Researcher: The target is a HicB-family antitoxin from an Acinetobacter toxin-antitoxin system, and the binder is a nanobody.

Target sequence: MIKENLIYPVLKEVDQGMINLHSEDFNITVHVFDEDIIKGISEIKKSIILKMMELSKNNEIIPLPNFKDIKNKEMIYLEINSDFIKANTERVNMTIPKNLLALIDEIGLNRSNYVSNLIWQDIFKKISK

Starting nanobody: EVQLVESGGGVVQPGRSLRLSCAASGFTFSSYAMHWVRQAPGKGLEWIGNIFSDGSTYYNPSLKSLVTISRDDSTNTLYLQMNSLRAEDTAIYYCARAFYESDYSVITSDYWGKGTLVTVSS

Co-folded model of the target and the binder:
């Protein structure tokens, strides 16, 4: 199966030197005050990725791109890699100190779930800053 | 479930003042920046201003002298005070939650209220 990125429409509006970027699919709006459209595009793409990560973590449906109501509007089209939202797992070999593994077990947590949650939390924080 | 409910809208005469409220529930209100945004009939969204979790505020320069944003974390309520209202202030007023706190030049919002209509008419 050929893997494809999804393309999401984003409404662009300019008001008195301020740029508004709105994703109807995710109900996210970015306001940019210094007219830096590149910064605005970077921020709304980041926001969509973070929202996709949240929805995926919660087993919620990721909205597909909706191209309704785009006629006569100024749109930006963002390509988002959809591969990270798939619920695929991969076995990996790692060496972790035994005492840390024993602590995870003692508090009643699954080792793989615990590590996956830490990775998710750290990546979310890094993308948001 | 995140919910934002605006109230206090209605018909008001030019030159008068009006205070809008936004009741928040379903999240830790005190940890989030909040925004006010408006949409006049047939126009795009216009950002009014925000208030950060620490209480600091930032305003659209074109509206700065006319509006004041405040929050009451004990009642999970966001406020917008508008003074010297004009016909062009007729709009649906929305409150919105910031998805994360970023720098002053970029503000993101992920949850919106349904809005409250303010009509300024003589």
């Amino acid at each position: 199966m050929i893997k494809e990125n999804l393309i999401y429409p984003v409404l662009k509006e300019v008001d008195q030197g301020m740029i508004n970027l709105h994703s109807e699919d995710f109900n996210i709006t970015v306001h940019v005050f210094d007219e830096d459209i590149i910064k605005g595009i970077s921020e709304i793409k980041k926001s969509i990725i973070l929202k996709m990560m949240e929805l995926s973590k919660n087993n919620e449906i990721i909205p597909l791109p909706n191209f309704k109501d785009i006629k006569n509007k100024e749109m930006i089209y963002l390509e988002i890699n959809s591969d990270f939202i798939k619920a695929n797992t991969e076995r990996v070999n790692m060496t972790i100190p035994k005492n840390l593994l024993a602590l995870i077990d003692e508090i009643g947590l699954n080792r793989s779930n615990y590590v996956s949650n830490l990775i998710w939390q750290d990546i979310f924080k890094k993308i948001s800053k | 479930e995140v919910q934002l409910v605006e109230s206090g809208g209605g018909v008001v005469q030019p030159g008068r003042s009006l205070r809008l409220s936004c009741a928040a529930s379903g999240f830790t209100f005190s940890s989030y920046a909040m925004h006010w945004v408006r949409q006049a009939p047939g126009k795009g969204l216009e950002w009014i201003g925000n208030i950060f979790s620490d209480g600091s505020t930032y305003y659209n320069p074109s509206l700065k002298s006319l509006v004041t944003i405040s929050r009451d974390d004990s009642t999970n309520t966001l406020y917008l005070q508008m003074n010297s209202l004009r016909a062009e202030d007729t709009a649906i007023y929305y409150c919105a939650r910031a998805f994360y706190e970023s720098d002053y030049s970029v503000i993101t919002s992920d949850y919106w209220g349904k809005g409250t209509l303010v009509t300024v008419s003589s």

Where do they meet?

Modeller: The site combines a target strand, N27 to V32, the loop after it, and a helical face running from K39 to E54. The nanobody's CDR3 pairs its backbone with target T29, H31 and F33, while its F99 and Y100 lie against the helix. Numbering is sequential along each chain, not by antibody convention. Every structure, and every mutation's effect, is inferred from computer predictions rather than measured.

Researcher: In the first step, what do Y100G and I107L, both in CDR3, do?

Modeller: Predicted affinity rises sharply, and both are carried forward. Y100 hydrogen-bonds to target E43 and S47 and rests on L50, whereas glycine only grazes S47 and L50. L107 keeps isoleucine's contacts with target H31 and F33. New hydrogen bonds link binder Y32 to target E54, and the F99 backbone to target S47. Glycine may let the loop settle better, though either mutation could be responsible.

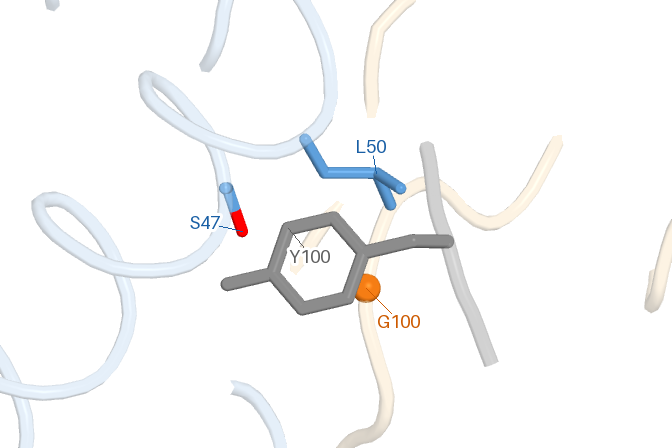
Y100G near target S47 and L50, with the old binder laid onto the new pose: old side chain gray, new orange, target residues blue. The close-ups each come from a single predicted structure, whose polar contacts are dashed; some don't hold up in repeat predictions, and the text doesn't count them.

Researcher: What about Y32T in CDR1 with L107G?

Modeller: Against the best design so far, computed binding goes down steeply, and the nanobody has no reliable placement. Threonine is probably too short for Y32's hydrogen bond to target E54, and glycine has no side chain to cover target H31 and F33.

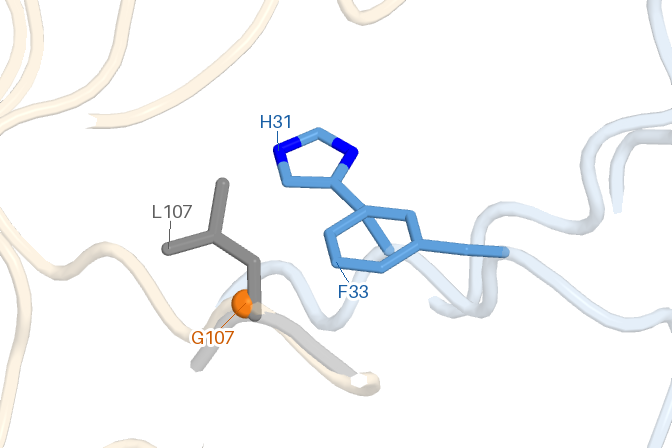
L107G beside target H31 and F33.

Researcher: And F99E with L107T?

Modeller: The modelled interaction gets far weaker, leaving the binding geometry uncertain. F99 normally lies against target L50, K51 and E54, and a carboxylate probably suits neither the leucine nor the glutamate. Threonine also offers less nonpolar surface at 107.

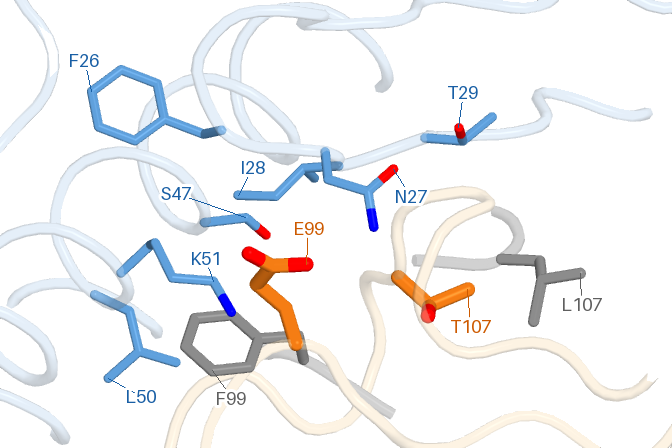
F99E and L107T laid onto the earlier pose, near target residues including T29, L50 and K51.

Researcher: How does V106R with L107S fare?

Modeller: Predicted affinity falls a long way, with no dependable complex. V106 packs against the target helix at K39, where arginine could meet charge repulsion. Serine would also give up much of leucine's packing against target H31 and F33.

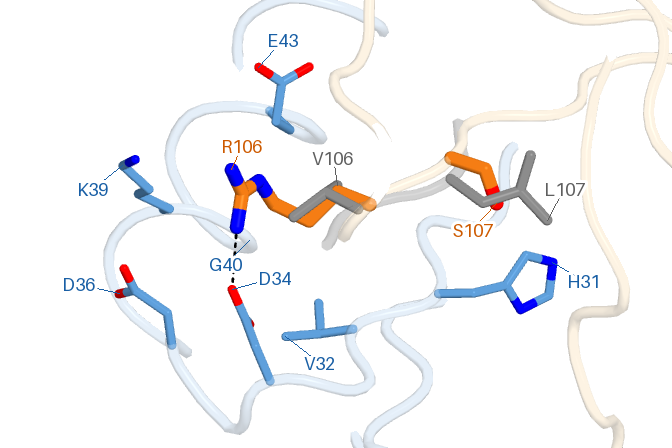
V106R and L107S near target residues including H31, K39 and E43.

Researcher: What happens with R97Q and G100N in CDR3?

Modeller: There is a large decrease in predicted affinity. Binder R97 sits near target K51, so removing its positive charge might seem helpful, but the pair yields no trustworthy arrangement. Asparagine may crowd target S47 and L50, or arginine may support the loop's shape.

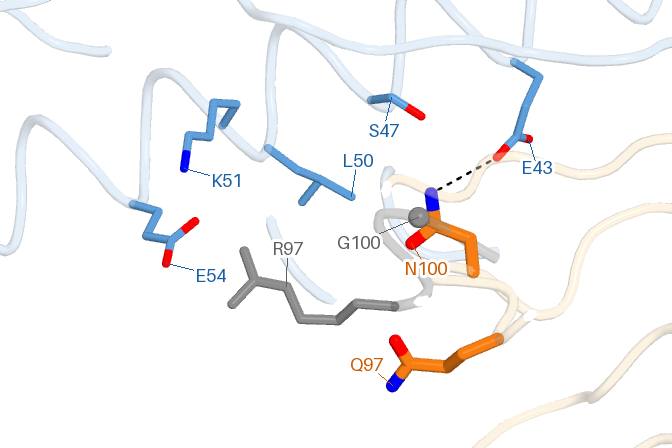
G100N and R97Q along target E43, S47, L50, K51 and E54.

Researcher: And F99P with S105D?

Modeller: Computed binding goes far down, and the pose becomes uncertain. Proline takes away the aromatic ring that lies on the target helix and constrains the backbone. S105 hydrogen-bonds to target K39 and touches D34, so aspartate could attract one but repel the other.

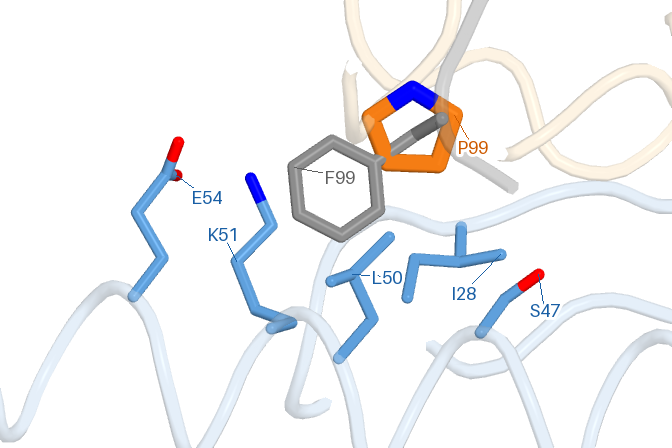
F99P laid onto the earlier pose, with target I28, S47, L50, K51 and E54.

Researcher: What does the step with F99Q and L107M do?

Modeller: Predicted affinity decreases greatly, and no convincing complex emerges. Glutamine puts a polar amide where phenylalanine covers target L50, K51 and E54. Methionine stays nonpolar but is more flexible than leucine, so it may sit less firmly on target H31 and F33.

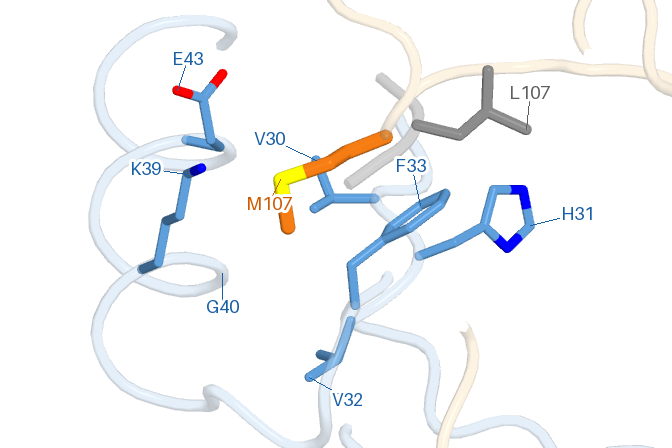
L107M near target residues including V30, H31 and F33.

Researcher: What comes of E101Y and S105T in CDR3?

Modeller: The modelled interaction gets much stronger, making this the best design so far and the base for the next step. E101 only brushes target E43, while tyrosine packs against it and removes a possible repulsion between acids. T105 keeps serine's hydrogen bonds to target K39 and the F33 backbone, and its branching may favor an extended chain. The gain comes despite losing binder D103's salt bridge to target K39, and neither mutation can be credited alone.

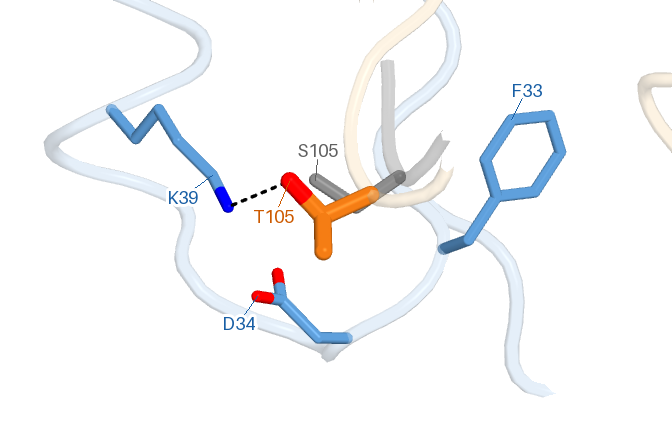
S105T beside target F33, D34 and K39.

Researcher: What about S109L and D110A, further along CDR3?

Modeller: Predicted affinity falls sharply, and the nanobody's position is unclear. Alanine cannot keep D110's salt bridge to target K51. S109 pairs with target T29 through its backbone, which leucine could also do, although the extra bulk might disturb that pairing.

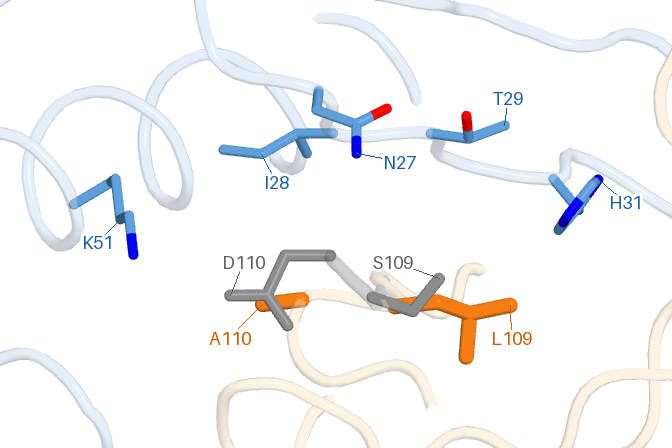
S109L and D110A near target N27, I28, T29, H31 and K51.

Researcher: And N50D in CDR2 with L107V?

Modeller: Computed binding is about unchanged, so neither is kept. Binder position 50 makes no lasting target contact with either residue. V107 retains the backbone hydrogen bond to target H31 and the packing on F33, though it stops packing on H31. A smaller nonpolar branch therefore seems tolerable here.

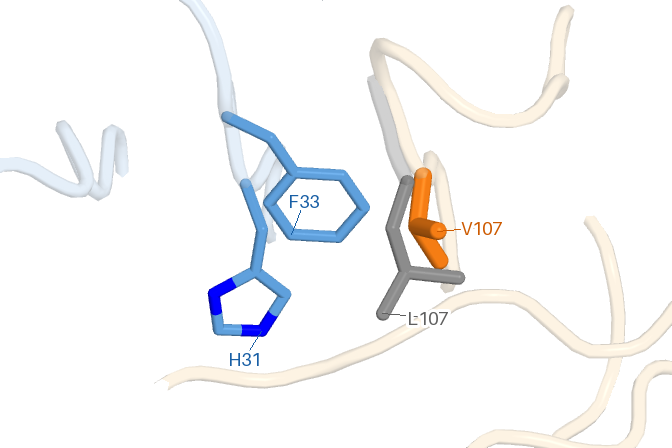
L107V beside target H31 and F33.

Researcher: How about F99Q with D110T?

Modeller: The modelled interaction becomes much weaker, with no settled arrangement. Glutamine lacks the ring that now touches target F124 as well as L50, K51 and E54, and neutral threonine cannot form the salt bridge to K51. Either loss could explain the drop.

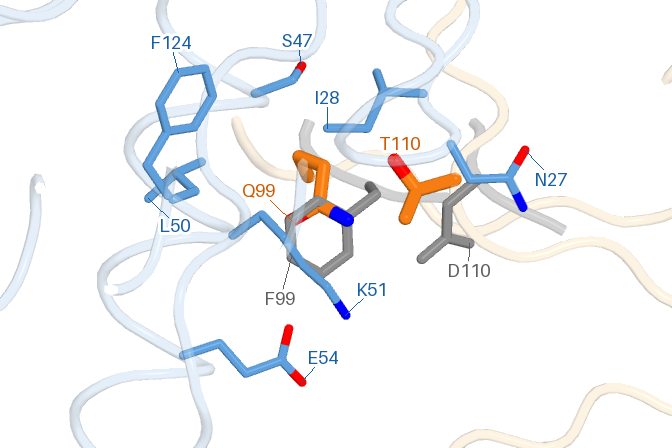
F99Q and D110T near target residues including N27, L50, K51 and F124.

Researcher: What follows from Y101K and Y111K in CDR3?

Modeller: Predicted affinity decreases by a wide margin. K101 still packs on target E43, while position 111 loses only a faint touch on target N27. Lysine beside glutamate looks attractive, so the contacts do not readily explain this result.

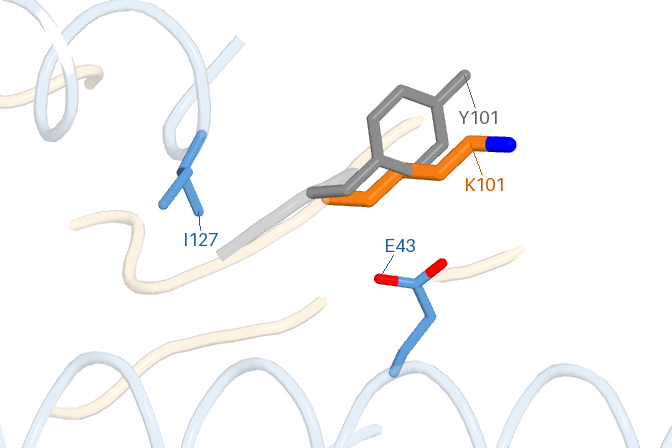
Y101K near target E43 and I127.

Researcher: And F52G in CDR2 with Y104H in CDR3?

Modeller: Predicted affinity holds roughly steady, and the best design so far stands. Glycine loses F52's packing on target K129, but binder A33 now touches that lysine, and new contacts with target K125 and S128 may also compensate. Histidine, like tyrosine, merely skims target F33.

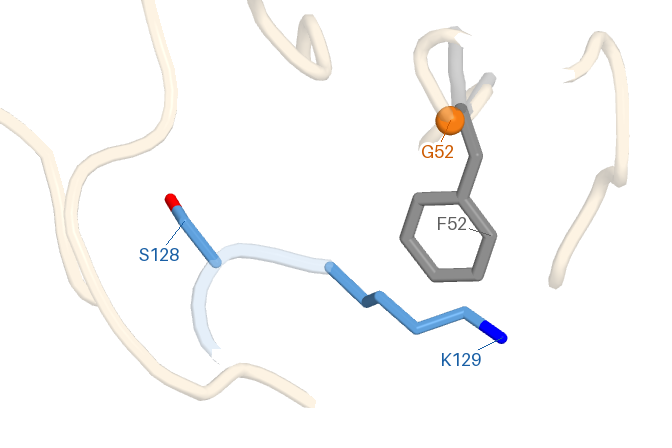
F52G beside target S128 and K129.

Researcher: What do Y32F and D110M do?

Modeller: Computed binding goes down heavily, leaving the placement in doubt. Phenylalanine keeps the ring but lacks the hydroxyl for Y32's hydrogen bond to target E54. Methionine has no charge to pair with target K51, so two polar links are probably lost together.

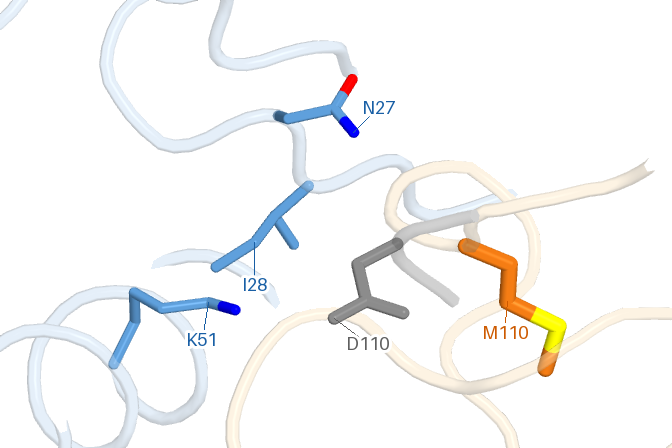
D110M laid onto the earlier pose, near target N27, I28 and K51.

Researcher: And F52Y with L107Y?

Modeller: The modelled interaction gets far weaker. Yet Y52 still rests on target K129, and Y107 keeps leucine's contacts with target H31 and F33. Binder framework residue L45 loses its packing on H31, which could reflect crowding by the larger Y107, but the contacts give no clear cause.

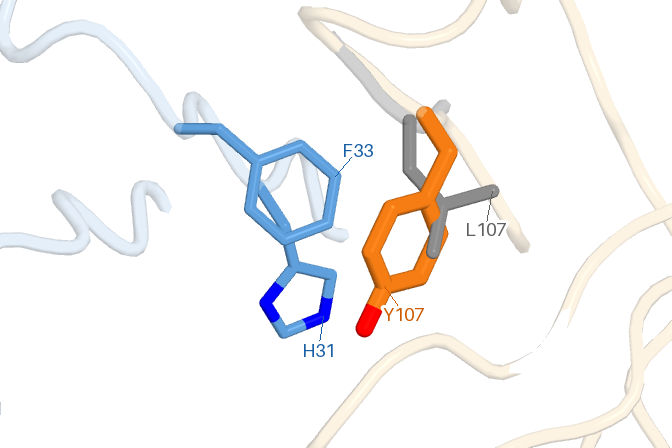
L107Y beside target H31 and F33.

Researcher: Which design is best overall?

Modeller: The one carrying Y100G, E101Y, S105T and I107L. Its predicted affinity is far above the starting nanobody's, and its interface is modelled with confidence.

Final nanobody: EVQLVESGGGVVQPGRSLRLSCAASGFTFSSYAMHWVRQAPGKGLEWIGNIFSDGSTYYNPSLKSLVTISRDDSTNTLYLQMNSLRAEDTAIYYCARAFGYSDYTVLTSDYWGKGTLVTVSS

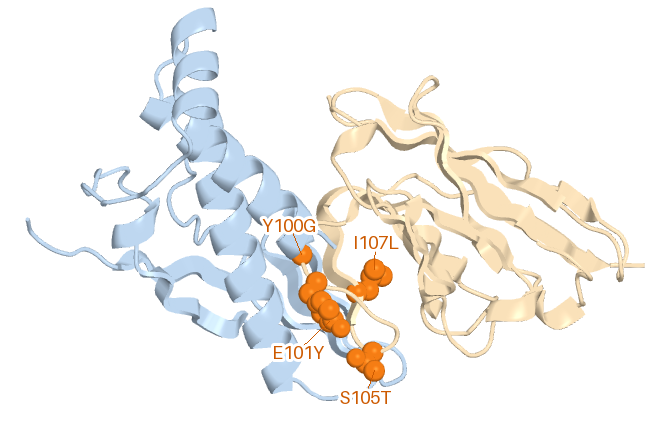
The final complex, with the target pale blue, the binder pale orange and the side chains that differ from the start as orange spheres.

Researcher: What does this target want from a binder?

Modeller: The predictions favor a CDR3 that runs alongside the target strand, with the backbones of binder 105, 107 and 109 bonded to target F33, H31 and T29. Position 107 suits a branched nonpolar side chain such as leucine or valine. Against the helix, they favor aromatic F99 over target L50, acidic D110 opposite target K51, and Y32 bonded to target E54, together with glycine at 100, tyrosine at 101 and threonine at 105. Binder positions 50, 52 and 104 appear to tolerate some change.

They disfavor designs with a polar residue or proline at 99, no negative charge at 110, or glycine, a small polar residue or tyrosine at 107. Because every step pairs two mutations, each of these single-position preferences remains an inference.